# Shaping an antibody against diphthamide biosynthesis protein 4

The target is the DPH-type MB domain of diphthamide biosynthesis protein 4 from Yarrowia lipolytica: VFDLTELEEREDADGMFSWYKPCRCGEAGGYVLTEEHLENNEKYYEGVDVQFHEIVVQCGTCSLWITVQYG

The starting binder is an antibody Fv: VH: QVQLVESGGGVVQPGRSLRLSCAASGFTYYILNEHWVRQAPGKGLEWVAVISGGGGNTYSVDSVKGRFTISRDNSKNTLFLQMNSLRAEDTAVYYCAKWEVDQLVGLPKLVWGQGTTVTVSS VL: QSVLTQPPSVSAAPGQKVTISCSGSSSVDLADDFSWYQQLPGTAPKLLIYDVDKRPSGIPDRFSGSKSGTSTTLGITGLQTGDEADYYCGTFDISKKQNVFGGGTKLTVL

Predicted structure:
């Protein structure tokens, strides 16, 4: 499990953030999270009282995935 | 929960085309990959193709490169496999499989459809 | 030609333990994140184990996974007649950028 702060943060021209982590399969931009992904994931935590939330992210090319913790 | 239903299979002659569809119902995360997997009669599983979450990258097994194209229509939550120049060895049950996450940050799971049968024969 | 080698069949009695091996070819650059799949007769496959030893939701703990080097093992304890199925391992071929399955192992519960 990785904390969101362990991913490379990037900001686009509109001020929206995304987070990147390379996959060991060699693909650039392997794991990519956006603010929209996090917002959609929050729907699963409505009414749930936990300190950190988790999202599963797959590499865009292979079957590998990581869990990212944020909160 | 999420259900996948494949369609578009049938019996066709070699050299013809078919387009398989995989309709998803229920909530899905677009950041997880979607796959086509096939199984020839009496044989094991063979991975065919993948499309990344959000419709980015695609990859396929060597035996179908140049003939099969995986794609997705995100507005309809539907996965496709366009199969051109079909050959007898493409005869198989074709499954779609999609990675998903349980409602509360649960474990990832792989959801499979029921399969659609493609038979390529003279 | 299979980059993942499994025994063609294994058998054991109800209540017993069985293991199914999956050996990766040393000549292929395989991801070490192995998965296991169960296919009951006449049905679609089902994911049993991912990331070597993790179980998705709904899979009982009598199914387990382990890895040593390029080999991975599925363990099934407390065998039931309903476990009679084909079992496949899977991973990613890094150099070809392709997913691969092993050839499958038929489990017979005697």
């Amino acid at each position: 499990v990785f904390d969101l702060t362990e991913l490379e943060e990037r900001e686009d021209a509109d001020g929206m953030f995304s987070w990147y982590k390379p996959c060991r399969c060699g693909e650039a931009g392997g794991y990519v999270l956006t603010e929209e992904h996090l917002e959609n994931n929050e729907k699963y935590y409505e009414g749930v009282d936990v300190q950190f939330h988790e999202i599963v992210v797959q590499c865009g090319t292979c079957s590998l995935w990581i869990t990212v913790q944020y909160g | 929960q999420v259900q996948l239903v494949e369609s578009g299979g049938g019996v066709v002659q070699p050299g013809r085309s078919l387009r398989l569809s995989c309709a998803a119902s229920g909530f899905t995360y677009y950041i997880l990959n979607e796959h086509w997997v096939r199984q020839a009669p009496g044989k094991g599983l063979e991975w065919v193709a993948v499309i990344s979450g959000g419709g980015g990258n695609t990859y396929s097994v060597d035996s179908v490169k140049g003939r099969f194209t995986i794609s997705r229509d995100n507005s309809k939550n539907t996965l496709f496999l366009q199969m051109n120049s079909l050959r007898a060895e493409d005869t198989a049950v074709y499954y779609c499989a999609k990675w998903e996450v349980d409602q509360l940050v649960g474990l990832p799971k792989l959801v499979w459809g029921q399969g659609t049968t493609v038979t390529v024969s003279s | 030609q299979s980059v993942l080698t499994q025994p063609p069949s294994v058998s054991a009695a109800p209540g017993q333990k069985v293991t199914i091996s999956c050996s990766g070819s040393s000549s292929v650059d395989l991801a070490d994140d192995f998965s296991w799949y169960q296919q009951l007769p006449g049905t679609a496959p089902k994911l049993l184990i991912y990331d070597v030893d993790k179980r998705p939701s709904g899979i009982p703990d009598r199914f387990s996974g382990s890895k040593s080097g390029t080999s991975t093992t599925l363990g099934i304890t407390g065998l039931q007649t309903g476990d009679e199925a084909d079992y496949y391992c899977g991973t990613f071929d890094i150099s070809k950028k392709q997913n691969v399955f092993g050839g499958g192992t038929k489990l017979t519960v005697l």

The site spans a helical stretch of the target from E36 to Y44, strands including V56, Q58, L64 and W65, and loops bearing R24, C25, E27, G60, T61 and C62. Binder residues are marked heavy or light, and numbering is sequential along each chain.

All structures are computed, and every binding change is a model's prediction rather than a measurement. Each candidate is made from and compared with the template, the best design so far.

## 1. Heavy W99L/Q103V/L104M

Are these mutations positive, negative or null for predicted affinity?

Negative, most likely. In the template, heavy W99 rests against target Q58 and W65, heavy Q103 meets target Y44, and heavy L104 grazes that tyrosine. The candidate cannot be placed reliably. Losing the broad tryptophan ring is a plausible cause, though it is not tested alone.

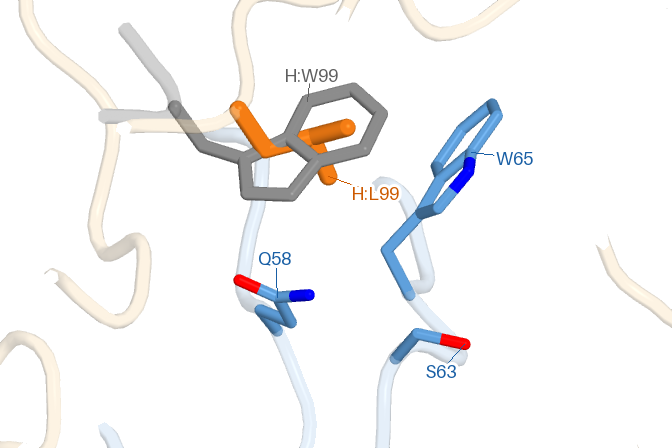
Heavy W99L near target Q58, S63 and W65, with the old side chain gray, the new one orange and target residues blue. Only one of the repeated predictions is pictured each time, with dashes for its possible hydrogen bonds; the discussion ignores those that don't recur across predictions.

## 2. Light N99H

Is modelled binding tighter, looser or the same with light N99H?

Slightly tighter, and this becomes the template. The asparagine only brushes target S63, whereas histidine hydrogen-bonds to the backbone of target T61 and lies against C62. Its larger polar ring seems to reach this loop better.

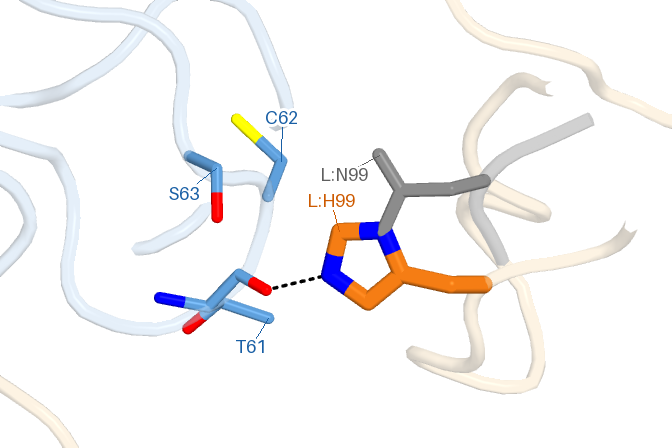
Light N99H beside target T61, C62 and S63.

## 3. Light D33E

True or false: light D33E boosts predicted affinity?

False; it stays about level, and the template stands. The longer glutamate keeps the contact with target L64 and adds a salt bridge to R24. Other hydrogen bonds appear, but heavy I31 leaves target I55 and V57, perhaps offsetting the gains.

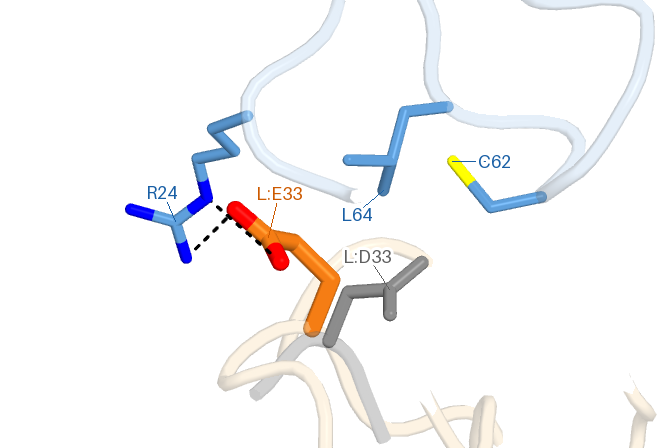
Light D33E beside target R24, C62 and L64.

## 4. Heavy N33I

Should we expect this mutation to leave binding intact, or change it?

Expect a change for the worse. Heavy N33 packs against target Q58, bonds to it through its own backbone, and hydrogen-bonds to the backbone of target C59. Isoleucine yields no dependable model of the complex, suggesting that this spot needs the small polar amide.

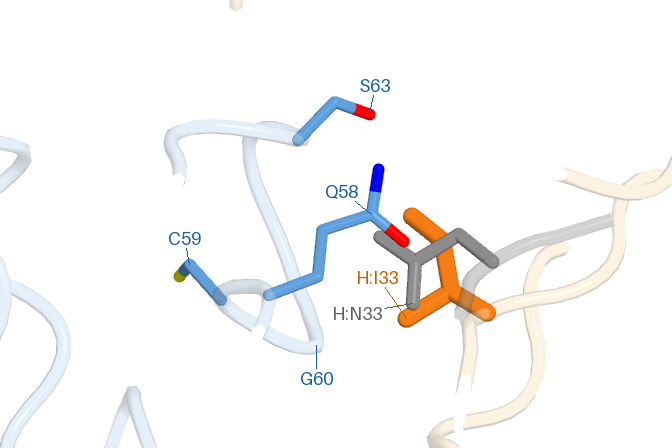
Heavy N33I near target Q58, C59, G60 and S63.

## 5. Heavy I31G/W99V and light D33E

What is their predicted effect on binding?

Negative. In the template, heavy I31 touches target H37, I55 and V57, heavy W99 covers target Q58 and W65, and light D33 meets target L64. The new arrangement is too uncertain to read. Since light D33E alone is neutral, suspicion falls on the lost hydrophobic bulk in the heavy chain.

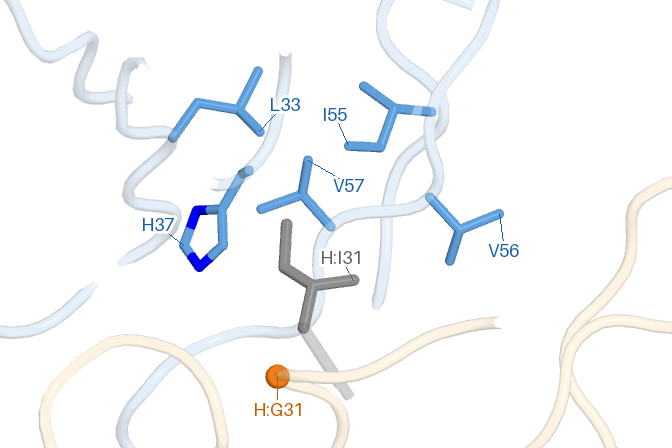
Heavy I31G near target H37, I55 and V57.

## 6. Heavy G106L and light A31L

How does this pair rate for predicted affinity: positive, negative or null?

Positive, most likely, and both enter the template. Neither original residue holds a steady contact. Now heavy L106 reaches target E54, and light L31 nestles against target R24, C25, C62 and L64. Filling unused space apparently outweighs the loss of light H99's hydrogen bond, though neither leucine can take sole credit.

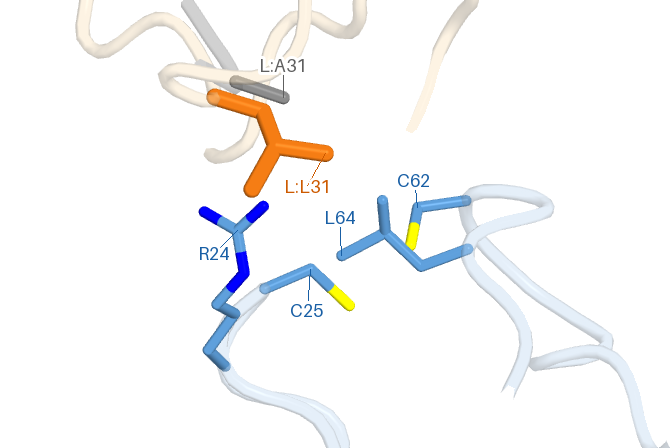
Light A31L beside target R24, C25, C62 and L64.

## 7. Heavy L32S and light Y50F/F92R

What is the verdict on modelled binding: tighter, looser or the same?

Far looser. Serine at heavy 32 retains little of leucine's contact with target Q58, and framework position light 50 loses target W65. Light R92 still meets target C25, T61 and C62, even adding hydrogen bonds to T61. But the binder shifts, and heavy W99 also loses target W65. The new bonds seem a poor trade for that packing.

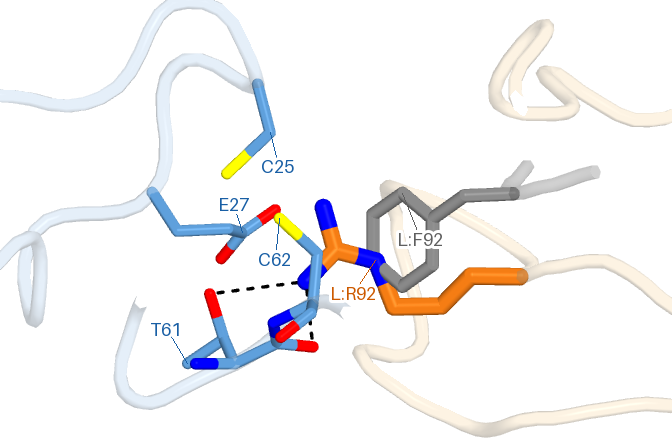
Light F92R beside target C25, E27, T61 and C62.

## 8. Heavy F27L and light I94W

True or false: this pair raises computed affinity?

False; it hardly moves, so neither is kept. Heavy 27 has no stable contact here with either side chain. At light 94, isoleucine skims target C25, while tryptophan covers R24 and C25. Light L31 loses target C25, however, so the ring may merely take over a neighbour's role.

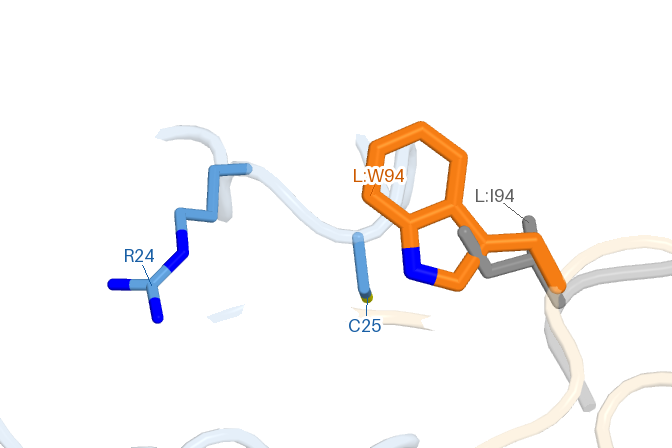
Light I94W beside target R24 and C25.

## 9. Heavy S52N

Is heavy S52N predicted to preserve binding or change it?

Change it, slightly for the worse. Both side chains sit against target G60. Contacts rearrange elsewhere, with heavy L32 gaining target V56 and heavy W99 losing target W65. The local contact does not explain the decline.

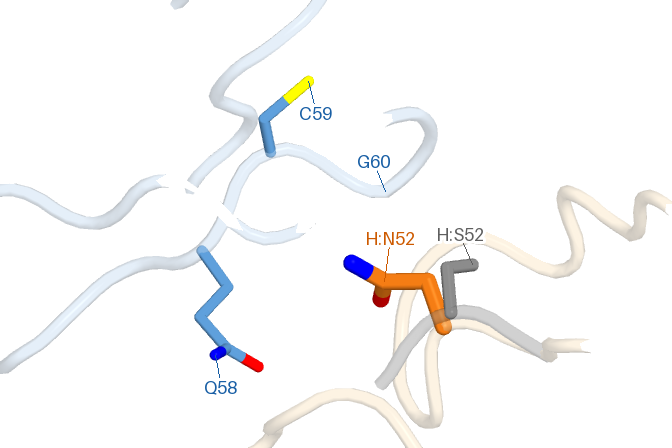
Heavy S52N near target Q58, C59 and G60.

## 10. Heavy Y30L and light K97Y

What is the expected effect on binding?

Negative. Heavy 30 loses its contact with target H37. Tyrosine at light 97 still touches target T61 but cannot reproduce lysine's salt bridge to target E27. Either loss could be responsible.

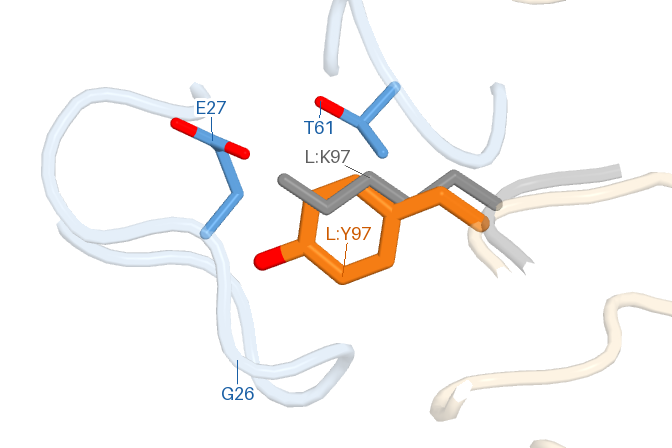
Light K97Y near target G26, E27 and T61.

## 11. Heavy I31G/K109E and light D33E

Is this combination positive, negative or null for predicted affinity?

Slightly positive, most likely, and it becomes the template. Light E33 keeps target L64 and adds packing and a salt bridge with R24, while light D51 loses its bridge to that arginine. Neither heavy position has a lasting contact before or after.

Unlike in candidate 5, heavy I31 is already disengaged and heavy W99 is retained, which may explain why glycine is tolerated. The source of the gain is unresolved.

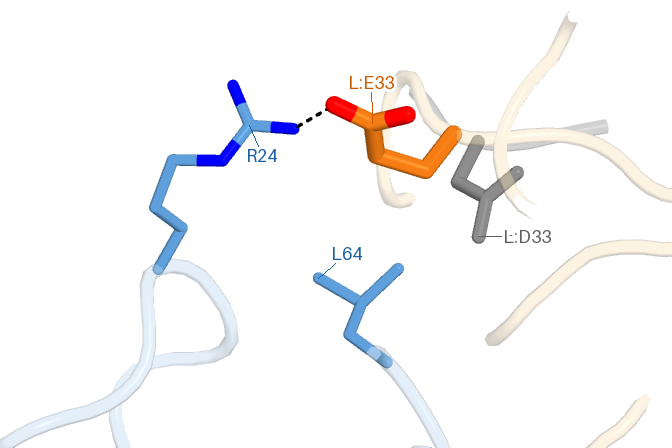
Light D33E beside target R24 and L64.

## 12. Heavy Q103F

Does heavy Q103F make modelled binding tighter, looser or the same?

Slightly tighter, so it is carried forward. Glutamine lies against target Y44, while phenylalanine reaches both Y44 and Y45. A nonpolar side chain probably suits this aromatic patch better.

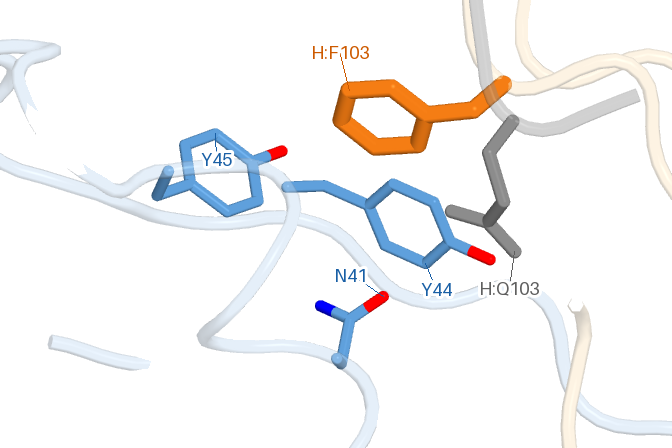
Heavy Q103F near target N41, Y44 and Y45.

## 13. Heavy G31S/N33Y/L106N

True or false: these mutations lift predicted affinity?

False; it falls sharply. Heavy 31 still only grazes target H37, and heavy N106 turns a faint contact with target E54 into packing and a hydrogen bond. Heavy Y33 gives up asparagine's hydrogen bonds to target C59 and S63 for others to the G60 and T61 backbone. Candidate 4 makes heavy 33 the leading suspect, although it is not isolated here.

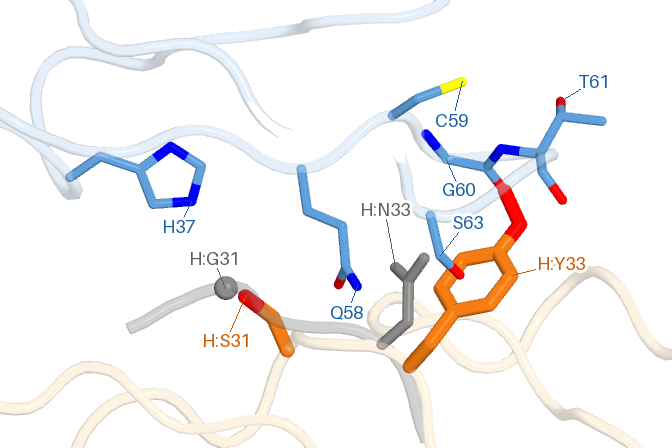
Heavy N33Y and G31S with target H37, Q58, C59, G60, T61 and S63.

## 14. Heavy F103L

Should we expect binding to hold steady or change with heavy F103L?

Expect a change for the better, and leucine joins the template. It keeps target Y44 but gives up Y45, while heavy F27 and Y30 gain contacts with target Y44 and heavy T28 loses its own. The smaller hydrophobic side chain may let the neighbouring loop settle more favorably.

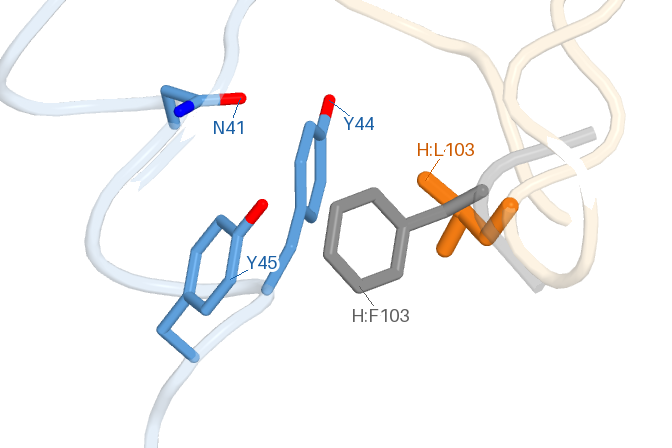
Heavy F103L near target N41, Y44 and Y45.

## 15. Heavy L106W

What effect does this mutation have on computed binding?

Negative. Leucine rests on target E54, but tryptophan turns to target Y44, from which heavy F27 and Y30 lose their contacts. The bulky ring probably competes for a surface already well covered.

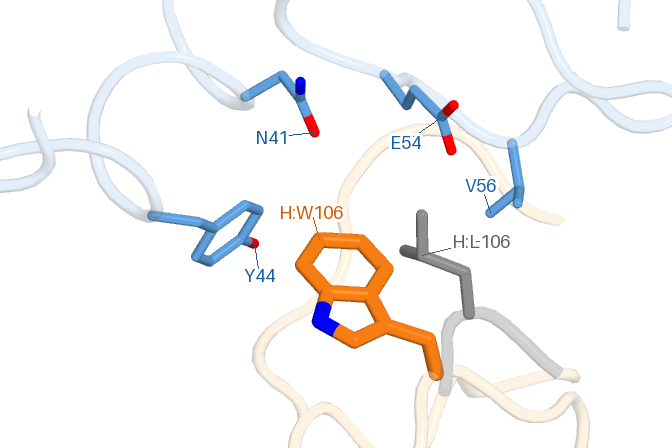
Heavy L106W near target N41, Y44, E54 and V56.

## The resulting design

Candidate 14 is the best overall, predicted to bind far better than the start. It carries heavy I31G/Q103L/G106L/K109E and light A31L/D33E/N99H.

Its sequence is: VH: QVQLVESGGGVVQPGRSLRLSCAASGFTYYGLNEHWVRQAPGKGLEWVAVISGGGGNTYSVDSVKGRFTISRDNSKNTLFLQMNSLRAEDTAVYYCAKWEVDLLVLLPELVWGQGTTVTVSS VL: QSVLTQPPSVSAAPGQKVTISCSGSSSVDLLDEFSWYQQLPGTAPKLLIYDVDKRPSGIPDRFSGSKSGTSTTLGITGLQTGDEADYYCGTFDISKKQHVFGGGTKLTVL

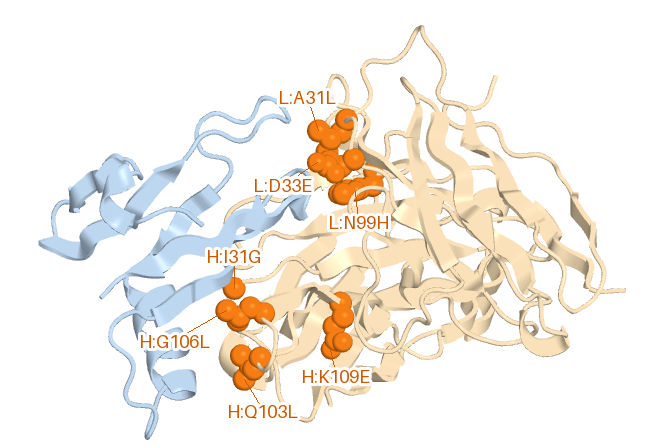
The final complex, with the target pale blue, the binder pale orange and side chains that differ from the start as orange spheres.

## What this target wants

At the centre, the predictions favor a compact hydrogen-bonding asparagine at heavy 33, facing target Q58, C59 and S63. Tryptophan at heavy 99 covers target W65, though its importance is inferred only from combined mutations. Along the target's G60–C62 loop, serine at heavy 52 and histidine at light 99 each have a slight edge over asparagine.

Around that centre, they favor moderate hydrophobic bulk. Against target Y44, leucine at heavy 103 beats phenylalanine, which narrowly beats glutamine. Leucines introduced together at heavy 106 and light 31 reach target E54 and the C25/C62 patch, where light F92 also sits. Charges are complementary, with light D32 and E33 facing target R24, and light K97 facing target E27.

The predictions discourage isoleucine or tyrosine at heavy 33, tryptophan at heavy 106, and combinations that strip packing from target W65 or remove the salt bridge to target E27. A new contact is best judged together with whatever it displaces.